# A minibinder against high choriolytic enzyme 1

The surface covered by the binder was a cleft in high choriolytic enzyme 1, a hatching protease of the medaka fish, Oryzias latipes. Histidines and a glutamate lined its floor, and a strand formed one wall. Opposite, loops and short helices presented aromatic side chains and exposed backbone.

Target sequence: NAMKCWSSSCFWKKASNGLVVIPYVISSEYSGGEVATIEGAMRAFNGKTCIRFVRRTNEYDFISVVSKTGCYSELGRKGGQQELSINRGGCMYSGIIQHELNHALGFQHEQTRSDRDSYVRINWENIIPASAYNFNKHDTNNLNTPYDYSSIMHYGRDAFSIAYGRDSITPIPNPNVPIGQRNGMSRWDITRINVLYNCR

Starting binder, 87 residues: MKELIEFLEKELEEVKEEFEDLLKKYYGDDYESRHFALVENMQEKHDNGKDPLKDIDFPDEEFREKYYEYSLMIYLIIRLIEKLENQ

The predicted pose of the binder on its target:
């Protein structure tokens, strides 16, 4: 679900042709196969949304894809260069890259929705204490879309868990509903992009 | 019991505000986006069986210490509220 933004400056801007063009640079540290994986994940937005990731030439605002420790992204459009980390050893999967690209579009995790307590139970006793803040609800723009357990933005059941087999998040009322998939954007993930960016 | 829970909820909000002030001090108006990136980094480390707090690029040692302190305070208050609500 989308971050709340006081102005349009938090989101990427539409071009005159109706597309949202997002420039990127991929670090030279990646192999050709790794570049193809990253760009393949970017192409998952084509045809389904109006988002178009393009190689940067001289644009001021752009995503810099680098291999640092972990998979992460800035939230929304920061202005200027903004980092998106795809670690070569752990993040080189299309679904994980799509997840990080959704953060760059301004989408927060699904389980931080203000209404999340109707859909999941947070098992605080099973969460690493120093990470408890990560499970707080955010004041999000949910775009009039339902809670989506299959969202690529949803944490897995053991995120930040203190031990193997101790779930931090349990779906309700059916605890066996799968959560945490990273195979690709769900239908609702795509709908939210199209609503937020007015893609039609 | 209800009075104590209400007290703890007020304390929780105050600690959250202080934590946000720490983030604003170091990251300015961009603090939400910067904090979000930090959290994503911690999550990836945890998902790979690593210590989520080791080798994190904190702005400085004071920030790291206060970040940890606020995180633990928030956790403890949440756990106290849970325990009181389950009685």
């Amino acid at each position: 679900n989308a971050m709340k933004c006081w102005s349009s400056s938090c989101f990427w801007k539409k071009a005159s042709n109706g597309l949202v063009v997002i420039p990127y640079v991929i670090s030279s540290e990646y192999s050709g196969g790794e570049v193809a994986t990253i760009e393949g994940a970017m192409r998952a937005f084509n045809g389904k949304t109006c988002i178009r990731f393009v190689r940067r030439t001289n644009e001021y605002d752009f995503i810099s894809v680098v291999s640092k420790t972990g998979c992460y992204s800035e939230l929304g459009r920061k202005g200027g260069q903004q980092e998106l980390s795809i670690n070569r050893g752990g993040c080189m999967y299309s679904g994980i890259i799509q997840h990080e690209l959704n953060h760059a579009l301004g989408f927060q995790h699904e389980q931080t929705r203000s209404d999340r307590d109707s859909y999941v139970r947070i098992n605080w006793e099973n969460i690493i204490p120093a990470s408890a803040y990560n499970f707080n609800k955010h004041d999000t723009n949910n775009l009039n879309t339902p809670y989506d357990y299959s969202s690529i933005m949803h944490y897995g059941r053991d995120a930040f868990s203190i031990a193997y087999g101790r779930d931090s998040i349990t779906p309700i009322p059916n605890p066996n509903v799968p959560i945490g998939q990273r195979n690709g954007m769900s239908r609702w993930d795509i709908t939210r992009i199209n609503v937020l960016y007015n893609c039609r | 019991m209800k009075e104590l829970i209400e007290f703890l909820e007020k304390e929780l909000e105050e600690v959250k505000e202080e934590f946000e002030d720490l983030l604003k001090k170091y990251y300015g108006d961009d603090y939400e986006s910067r904090h979000f990136a930090l959290v994503e980094n911690m999550q990836e480390k945890h998902d790979n069986g690593k210590d989520p707090l080791k080798d994190i690029d904190f702005p400085d040692e004071e920030f790291r210490e206060k970040y940890y302190e606020y995180s633990l305070m928030i956790y403890l208050i949440i756990r106290l509220i849970e325990k009181l609500e389950n009685q």

The binder's second helix ran along the cleft, past the target's H99, H103 and H109 toward its F160. The third helix covered the target's rim from W124 to Y133, and the first helix also reached Y133. All structures and changes in binding described here came from computation, not measurement. Each step mutated the best design so far, initially the starting binder.

## E to Y at position 40, H to V at position 46

This pair of mutations was predicted to make a looser binder than the starting design. In the second helix, E40 had hydrogen-bonded to the target's H99, H103 and H109, and H46 to the backbone of its F160 and S161. Tyrosine is much bulkier than glutamate, and valine's side chain cannot hydrogen-bond, so either could have been responsible. The mutant could not be placed reliably and was discarded.

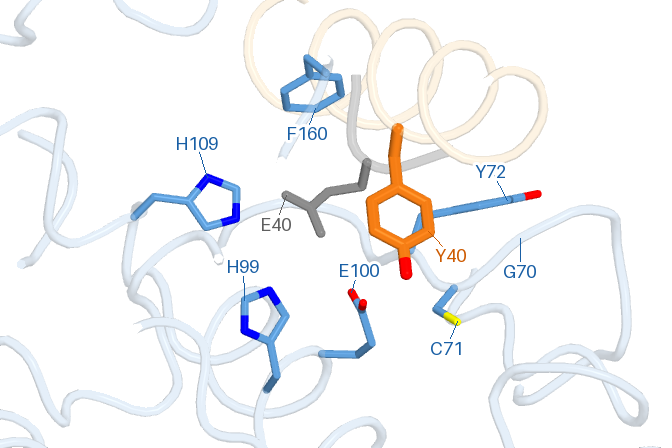
E to Y at position 40, with the old side chain gray, the new one orange and target residues, including H99, E100 and H109, blue. Only one of the repeated predictions is pictured each time, with dashes for its possible hydrogen bonds; the text follows the consensus of the predictions, so the two can differ.

## I to L at position 74

Compared with the starting design, the binder carrying this mutation showed a predicted loss of affinity. I74, in the third helix, had rested against the target's Y133. Leucine has the same size but branches farther from the backbone, so shape may have mattered, although the mutant's position was too uncertain to tell. Isoleucine stayed.

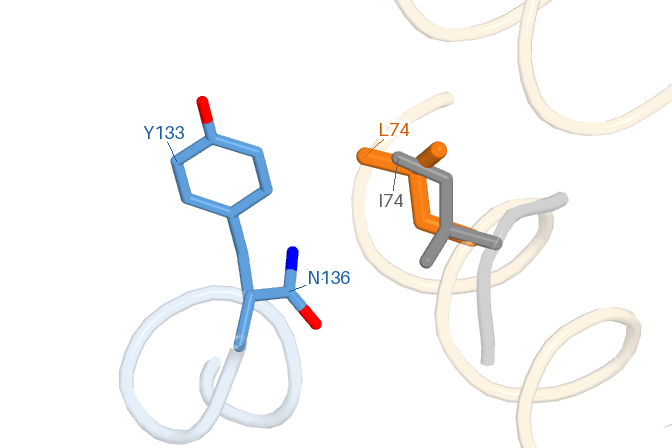
I to L at position 74, beside the target's Y133 and N136.

## H to M at position 46, I to W at position 78

Following these mutations, the modelled complex was less stable. Methionine could not reproduce the hydrogen bonds from the binder's H46 to the target backbone, while tryptophan put a large ring where the third helix's I78 had met the target's W124. No dependable arrangement emerged to distinguish the effects, and neither mutation was kept.

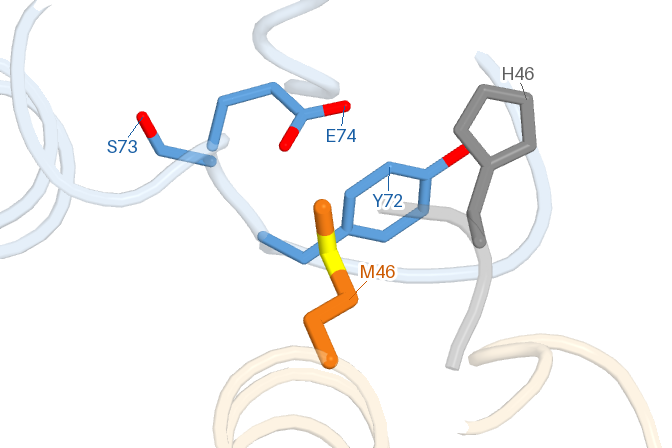
H to M at position 46, with the old binder overlaid on the new pose near the target's Y72, S73 and E74.

## N to P at position 41, Q to I at position 43

The computed verdict on this pair was a loss. The binder's N41 had touched the target's Y72, while Q43 had lain against the target's Y155 and F160, hydrogen-bonding to the tyrosine. Proline may have distorted the second helix, and isoleucine lacks a polar tip. The binding geometry was unresolved, and both mutations were dropped.

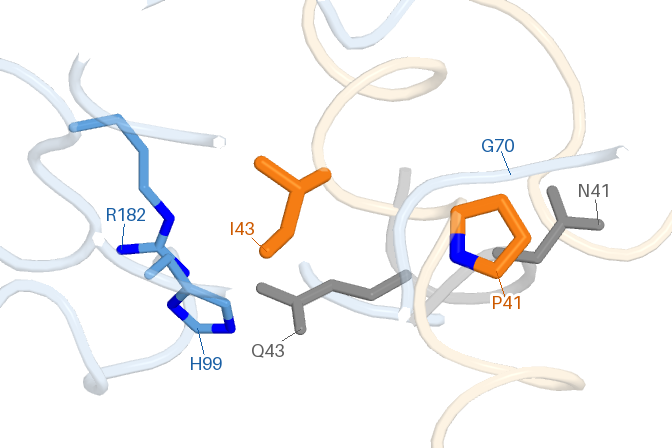
N to P at position 41 and Q to I at position 43, with the old binder overlaid on the new pose near the target's G70, H99 and R182.

## Q to F at position 43, H to F at position 46

Once both phenylalanines were introduced, the predicted interaction was undermined. The original binder residues had each combined a contact with the target's F160 with hydrogen bonding, which phenylalanine's ring cannot replace. With no trustworthy placement, the loss could not be assigned to either position. The starting design stood.

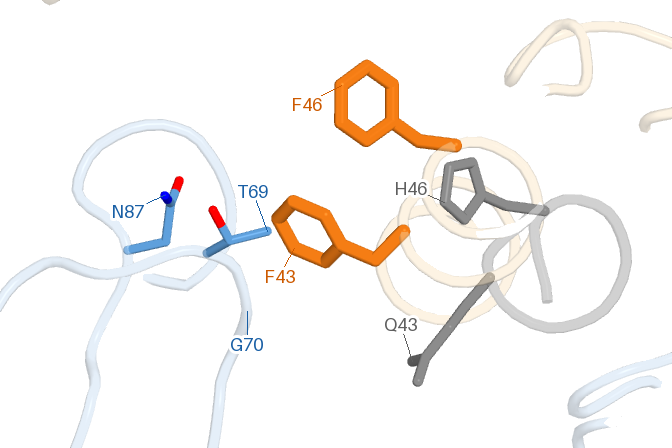
Q to F at position 43 and H to F at position 46, with the old binder overlaid on the new pose near the target's T69, G70 and N87.

## R to H at position 79, E to L at position 82

Against the starting design, predicted binding of this double mutant was weaker. Both third-helix residues had leaned on the target's W124, with R79 also touching its E125 and E82 lying near that like charge. Removing the acid should have eased repulsion, but losing the long, positive arginine may have cost more. The modelled complex was too uncertain to confirm this, and the pair was set aside.

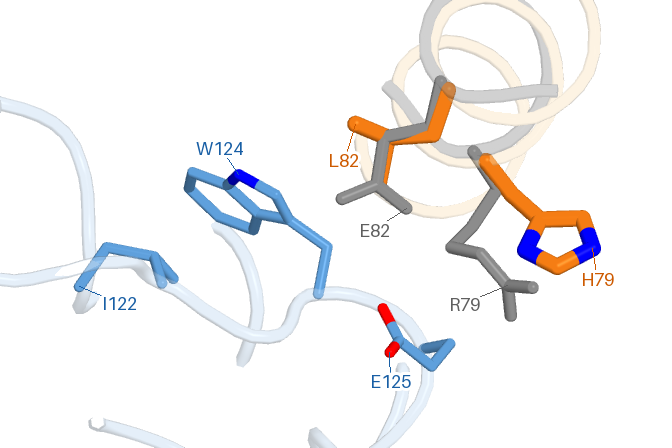
R to H at position 79 and E to L at position 82, near the target's I122, W124 and E125.

## E to Y at position 40, E to W at position 82

These mutations were expected to loosen binding. Tyrosine again removed the binder's carboxylate from the target's histidines, while tryptophan added bulk beside the target's W124. The mutant had no clear binding position and was rejected. Two losses involving tyrosine cast suspicion on it, but it was never tested alone.

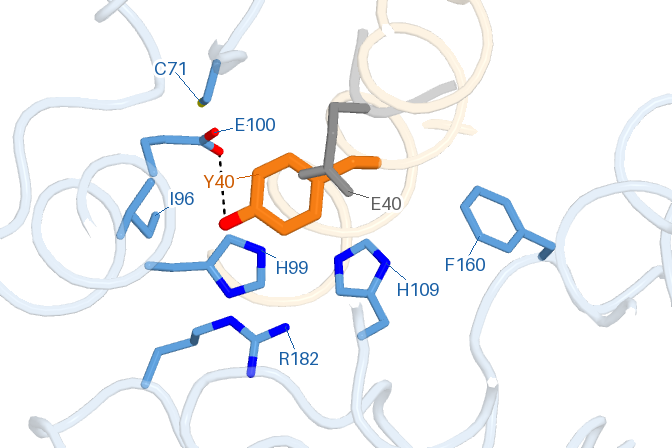
E to Y at position 40, among the target's H99, E100, H109 and F160.

## M to F at position 42

Relative to the starting design, this mutant lost computed affinity. The second helix's M42 had lain against the target's F160. A flexible methionine may have fitted that ring better than a rigid phenylalanine, although no reliable structure of the mutant complex was obtained. Methionine was retained.

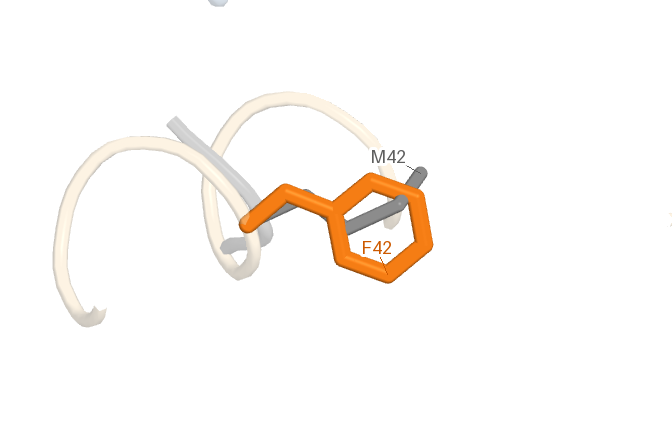
M to F at position 42, with the old binder overlaid on the new pose and no target residue close enough to draw.

## E to D at position 40, L to F at position 53

After these mutations, the complex was predicted to be far more stable. The binder's shorter D40 gave up glutamate's hydrogen bonds to the histidines and bonded to the backbone of the target's S73, remaining against its Y72 and near its acidic E100. In the binder's loop, F53 covered the target's A130, as leucine had. Elsewhere, the binder's K16 gained a hydrogen bond to the target's N136, and its P52 left the target's I128.

A shorter acid may have fitted the cleft more comfortably, or the larger ring may have covered the rim better, but their contributions were not separated. This became the best design so far.

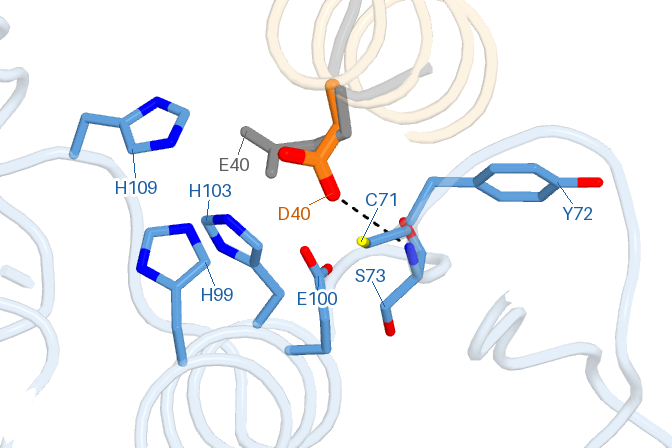
E to D at position 40, among the target's Y72, S73, H99, E100, H103 and H109.

## L to I at position 72

The predicted verdict on this mutation was neutral. The third helix's L72 had touched the target's P129, and isoleucine reached A130 as well. Among other shifts, the binder's Q43 gained a hydrogen bond to the target's H109, while its K45 left the target's T69. The site seemed to accept either shape, and leucine stayed.

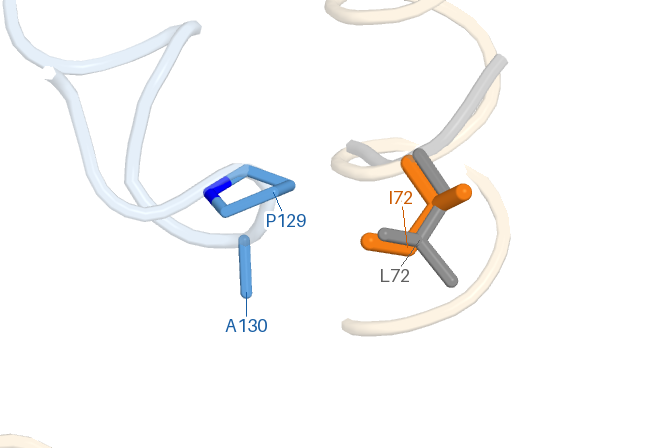
L to I at position 72, beside the target's P129 and A130.

## K to Q at position 16

Once glutamine was in place, the modelled interaction was weakened. The first helix's K16 had hydrogen-bonded to the target's N136, which the shorter glutamine only grazed. The salt bridge between the binder's D30 and the target's K78 also disappeared, and new contacts along the second helix apparently did not compensate. Lysine, whose reach probably mattered, was kept.

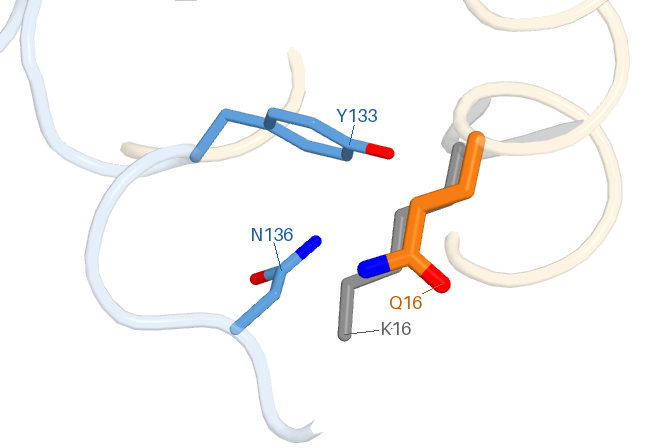
K to Q at position 16, near the target's Y133 and N136.

## F to L at position 36, E to M at position 82

Against the best design so far, this pair gave stronger predicted binding. The second helix's L36 kept phenylalanine's contacts with the target's L75 and H103 but not H109. The binder's M82 still met the target's W124, without placing a negative charge near its E125. The second helix also adjusted, its V39 reaching the target's F160 and its D40 releasing the target's S73.

Less crowding in the cleft and less repulsion at the rim were both plausible explanations. The two mutations were carried forward together.

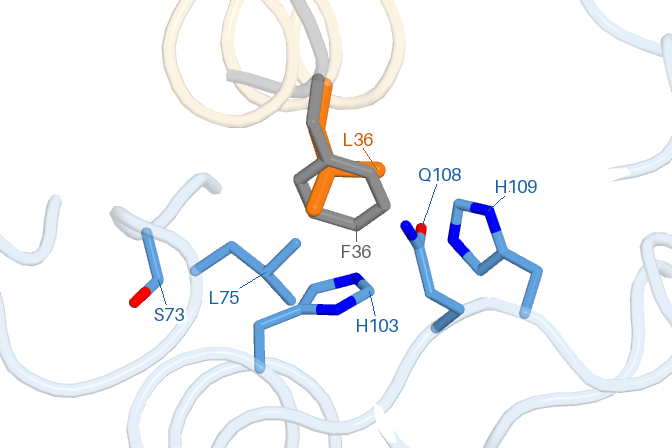
F to L at position 36, beside the target's L75, H103, Q108 and H109.

## H to L at position 46

This mutation was predicted to make a far looser binder than the best design so far. The binder's H46 had nestled against the target's F160 and S161 and hydrogen-bonded to their backbone. Leucine offered only nonpolar surface, and the mutant could no longer be positioned with confidence. Because it was changed alone, histidine could now be inferred to act as a polar anchor, and it was retained.

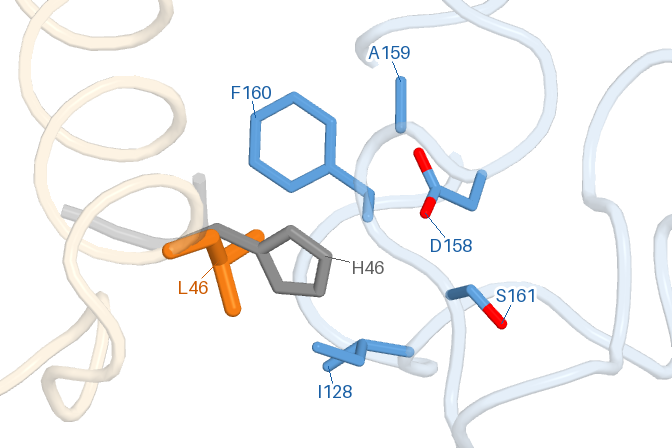
H to L at position 46, beside the target's A159, F160 and S161.

## S to N at position 71

In comparison with the best design so far, the binder carrying asparagine showed a gain in predicted affinity. The third helix's S71 had hydrogen-bonded to the backbone of the target's A130. Asparagine stayed against A130 but bonded to the backbone of the target's A132 and Y133. Its longer amide, both donor and acceptor, probably matched this exposed main chain better. The mutation was adopted.

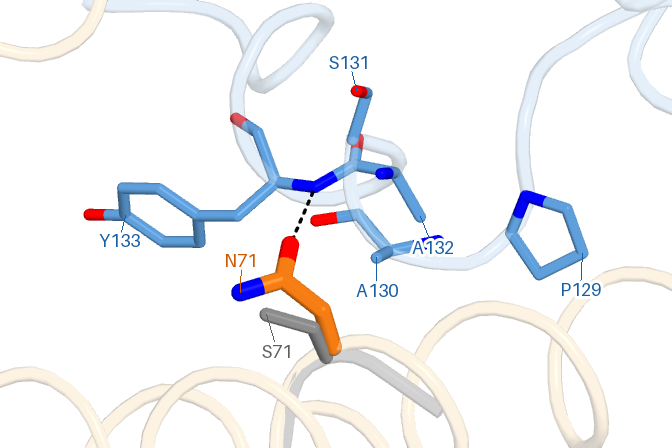
S to N at position 71, alongside the target's P129 through Y133.

## M to Q at position 42

Following this mutation, the computed complex was about equally stable. The binder's Q42 preserved the contact with the target's F160 and added a hydrogen bond to its N134, while the binder's Q43 drew away from the target's Y155. The new bond may only have repaid the cost of removing water from an amide. Methionine remained.

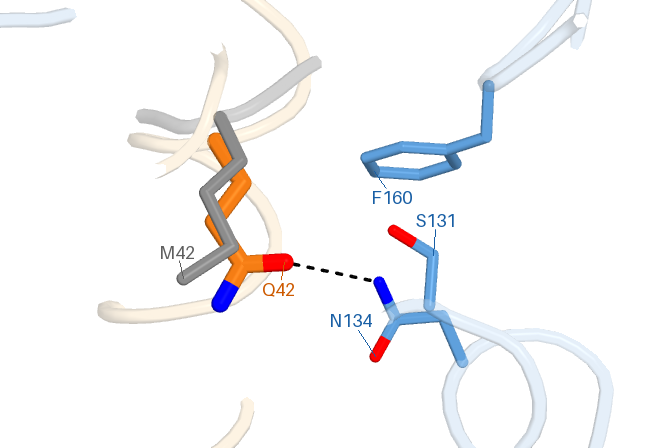
M to Q at position 42, near the target's S131, N134 and F160.

## Q to F at position 43

For this mutation alone, the predicted verdict was neutral. The binder's F43 kept glutamine's contacts with the target's Y155 and F160 and added A159, but the binder's D40 lost a hydrogen bond it had by then formed with the target's H109. The mutation was not adopted. Its tolerance suggested that the earlier loss with two phenylalanines arose at position 46, though the surrounding design had since changed.

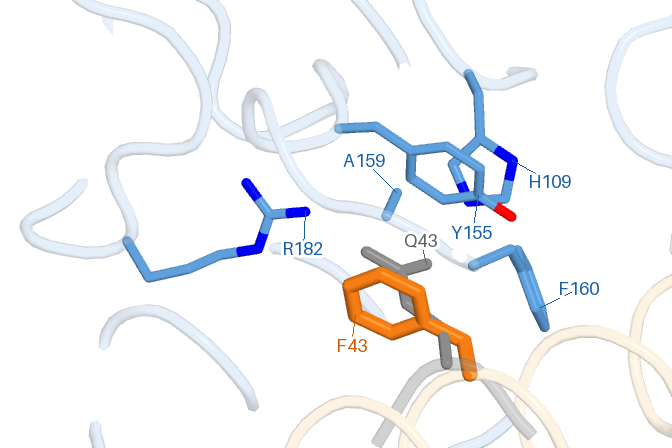
Q to F at position 43, among the target's H109, Y155, A159 and F160.

## F to L at position 19

With leucine in place, the predicted interaction was undermined. Both the old and new first-helix side chains touched the target's Y133, but the binder's neighbouring E20 stopped resting against that ring. Phenylalanine's broad face may have suited the tyrosine better. Other contacts were gained, however, so the contacts did not fully explain the loss. Phenylalanine stayed.

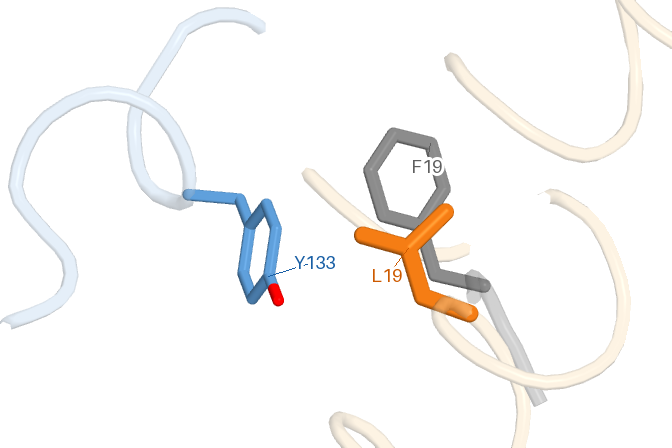
F to L at position 19, beside the target's Y133.

## I to Y at position 78

Against the best design so far, predicted binding with tyrosine was roughly equivalent. The binder's Y78 lay against the target's W124, as isoleucine had, and added a hydrogen bond to its N136. The binder's K16 meanwhile lost contact with the target's Y133, perhaps offsetting the gain. Isoleucine was kept.

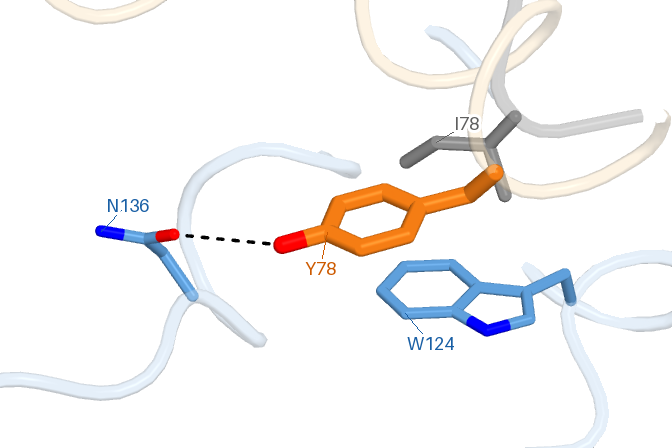
I to Y at position 78, near the target's W124 and N136.

## The resulting design and the target's preferences

The best design overall: MKELIEFLEKELEEVKEEFEDLLKKYYGDDYESRHLALVDNMQEKHDNGKDPFKDIDFPDEEFREKYYEYNLMIYLIIRLIMKLENQ

It carried F to L at position 36, E to D at position 40, L to F at position 53, S to N at position 71 and E to M at position 82. Its interface was modelled with confidence, and its predicted binding was far better than the starting design's.

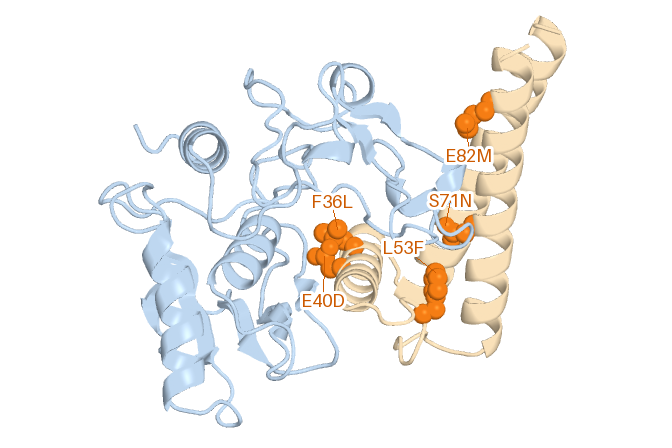
The whole final complex, with the target pale blue, the binder pale orange and side chains that differ from the start as orange spheres.

The predictions favored polar binder side chains that reached specific partners: histidine at 46 for the target's F160 and S161 backbone, asparagine at 71 for its A132 and Y133 backbone, and lysine at 16 for its N136. Around the target's Y133, they preferred phenylalanine at binder position 19 and isoleucine at 74. Two further preferences emerged only as pairs: a short acid at 40 in the cleft with an aromatic ring at 53, and leucine at 36 with uncharged methionine at 82.

There was latitude at binder positions 43, 72 and 78, and position 42 accepted flexible methionine or glutamine, but added contacts at these sites brought no predicted gain. The predictions argued most strongly against replacing the binder's H46, and also against leucine at 19 or 74, glutamine at 16 and phenylalanine at 42. Tyrosine at 40, proline at 41 and the loss of arginine at 79 were disfavored less certainly, having been tested only alongside other mutations.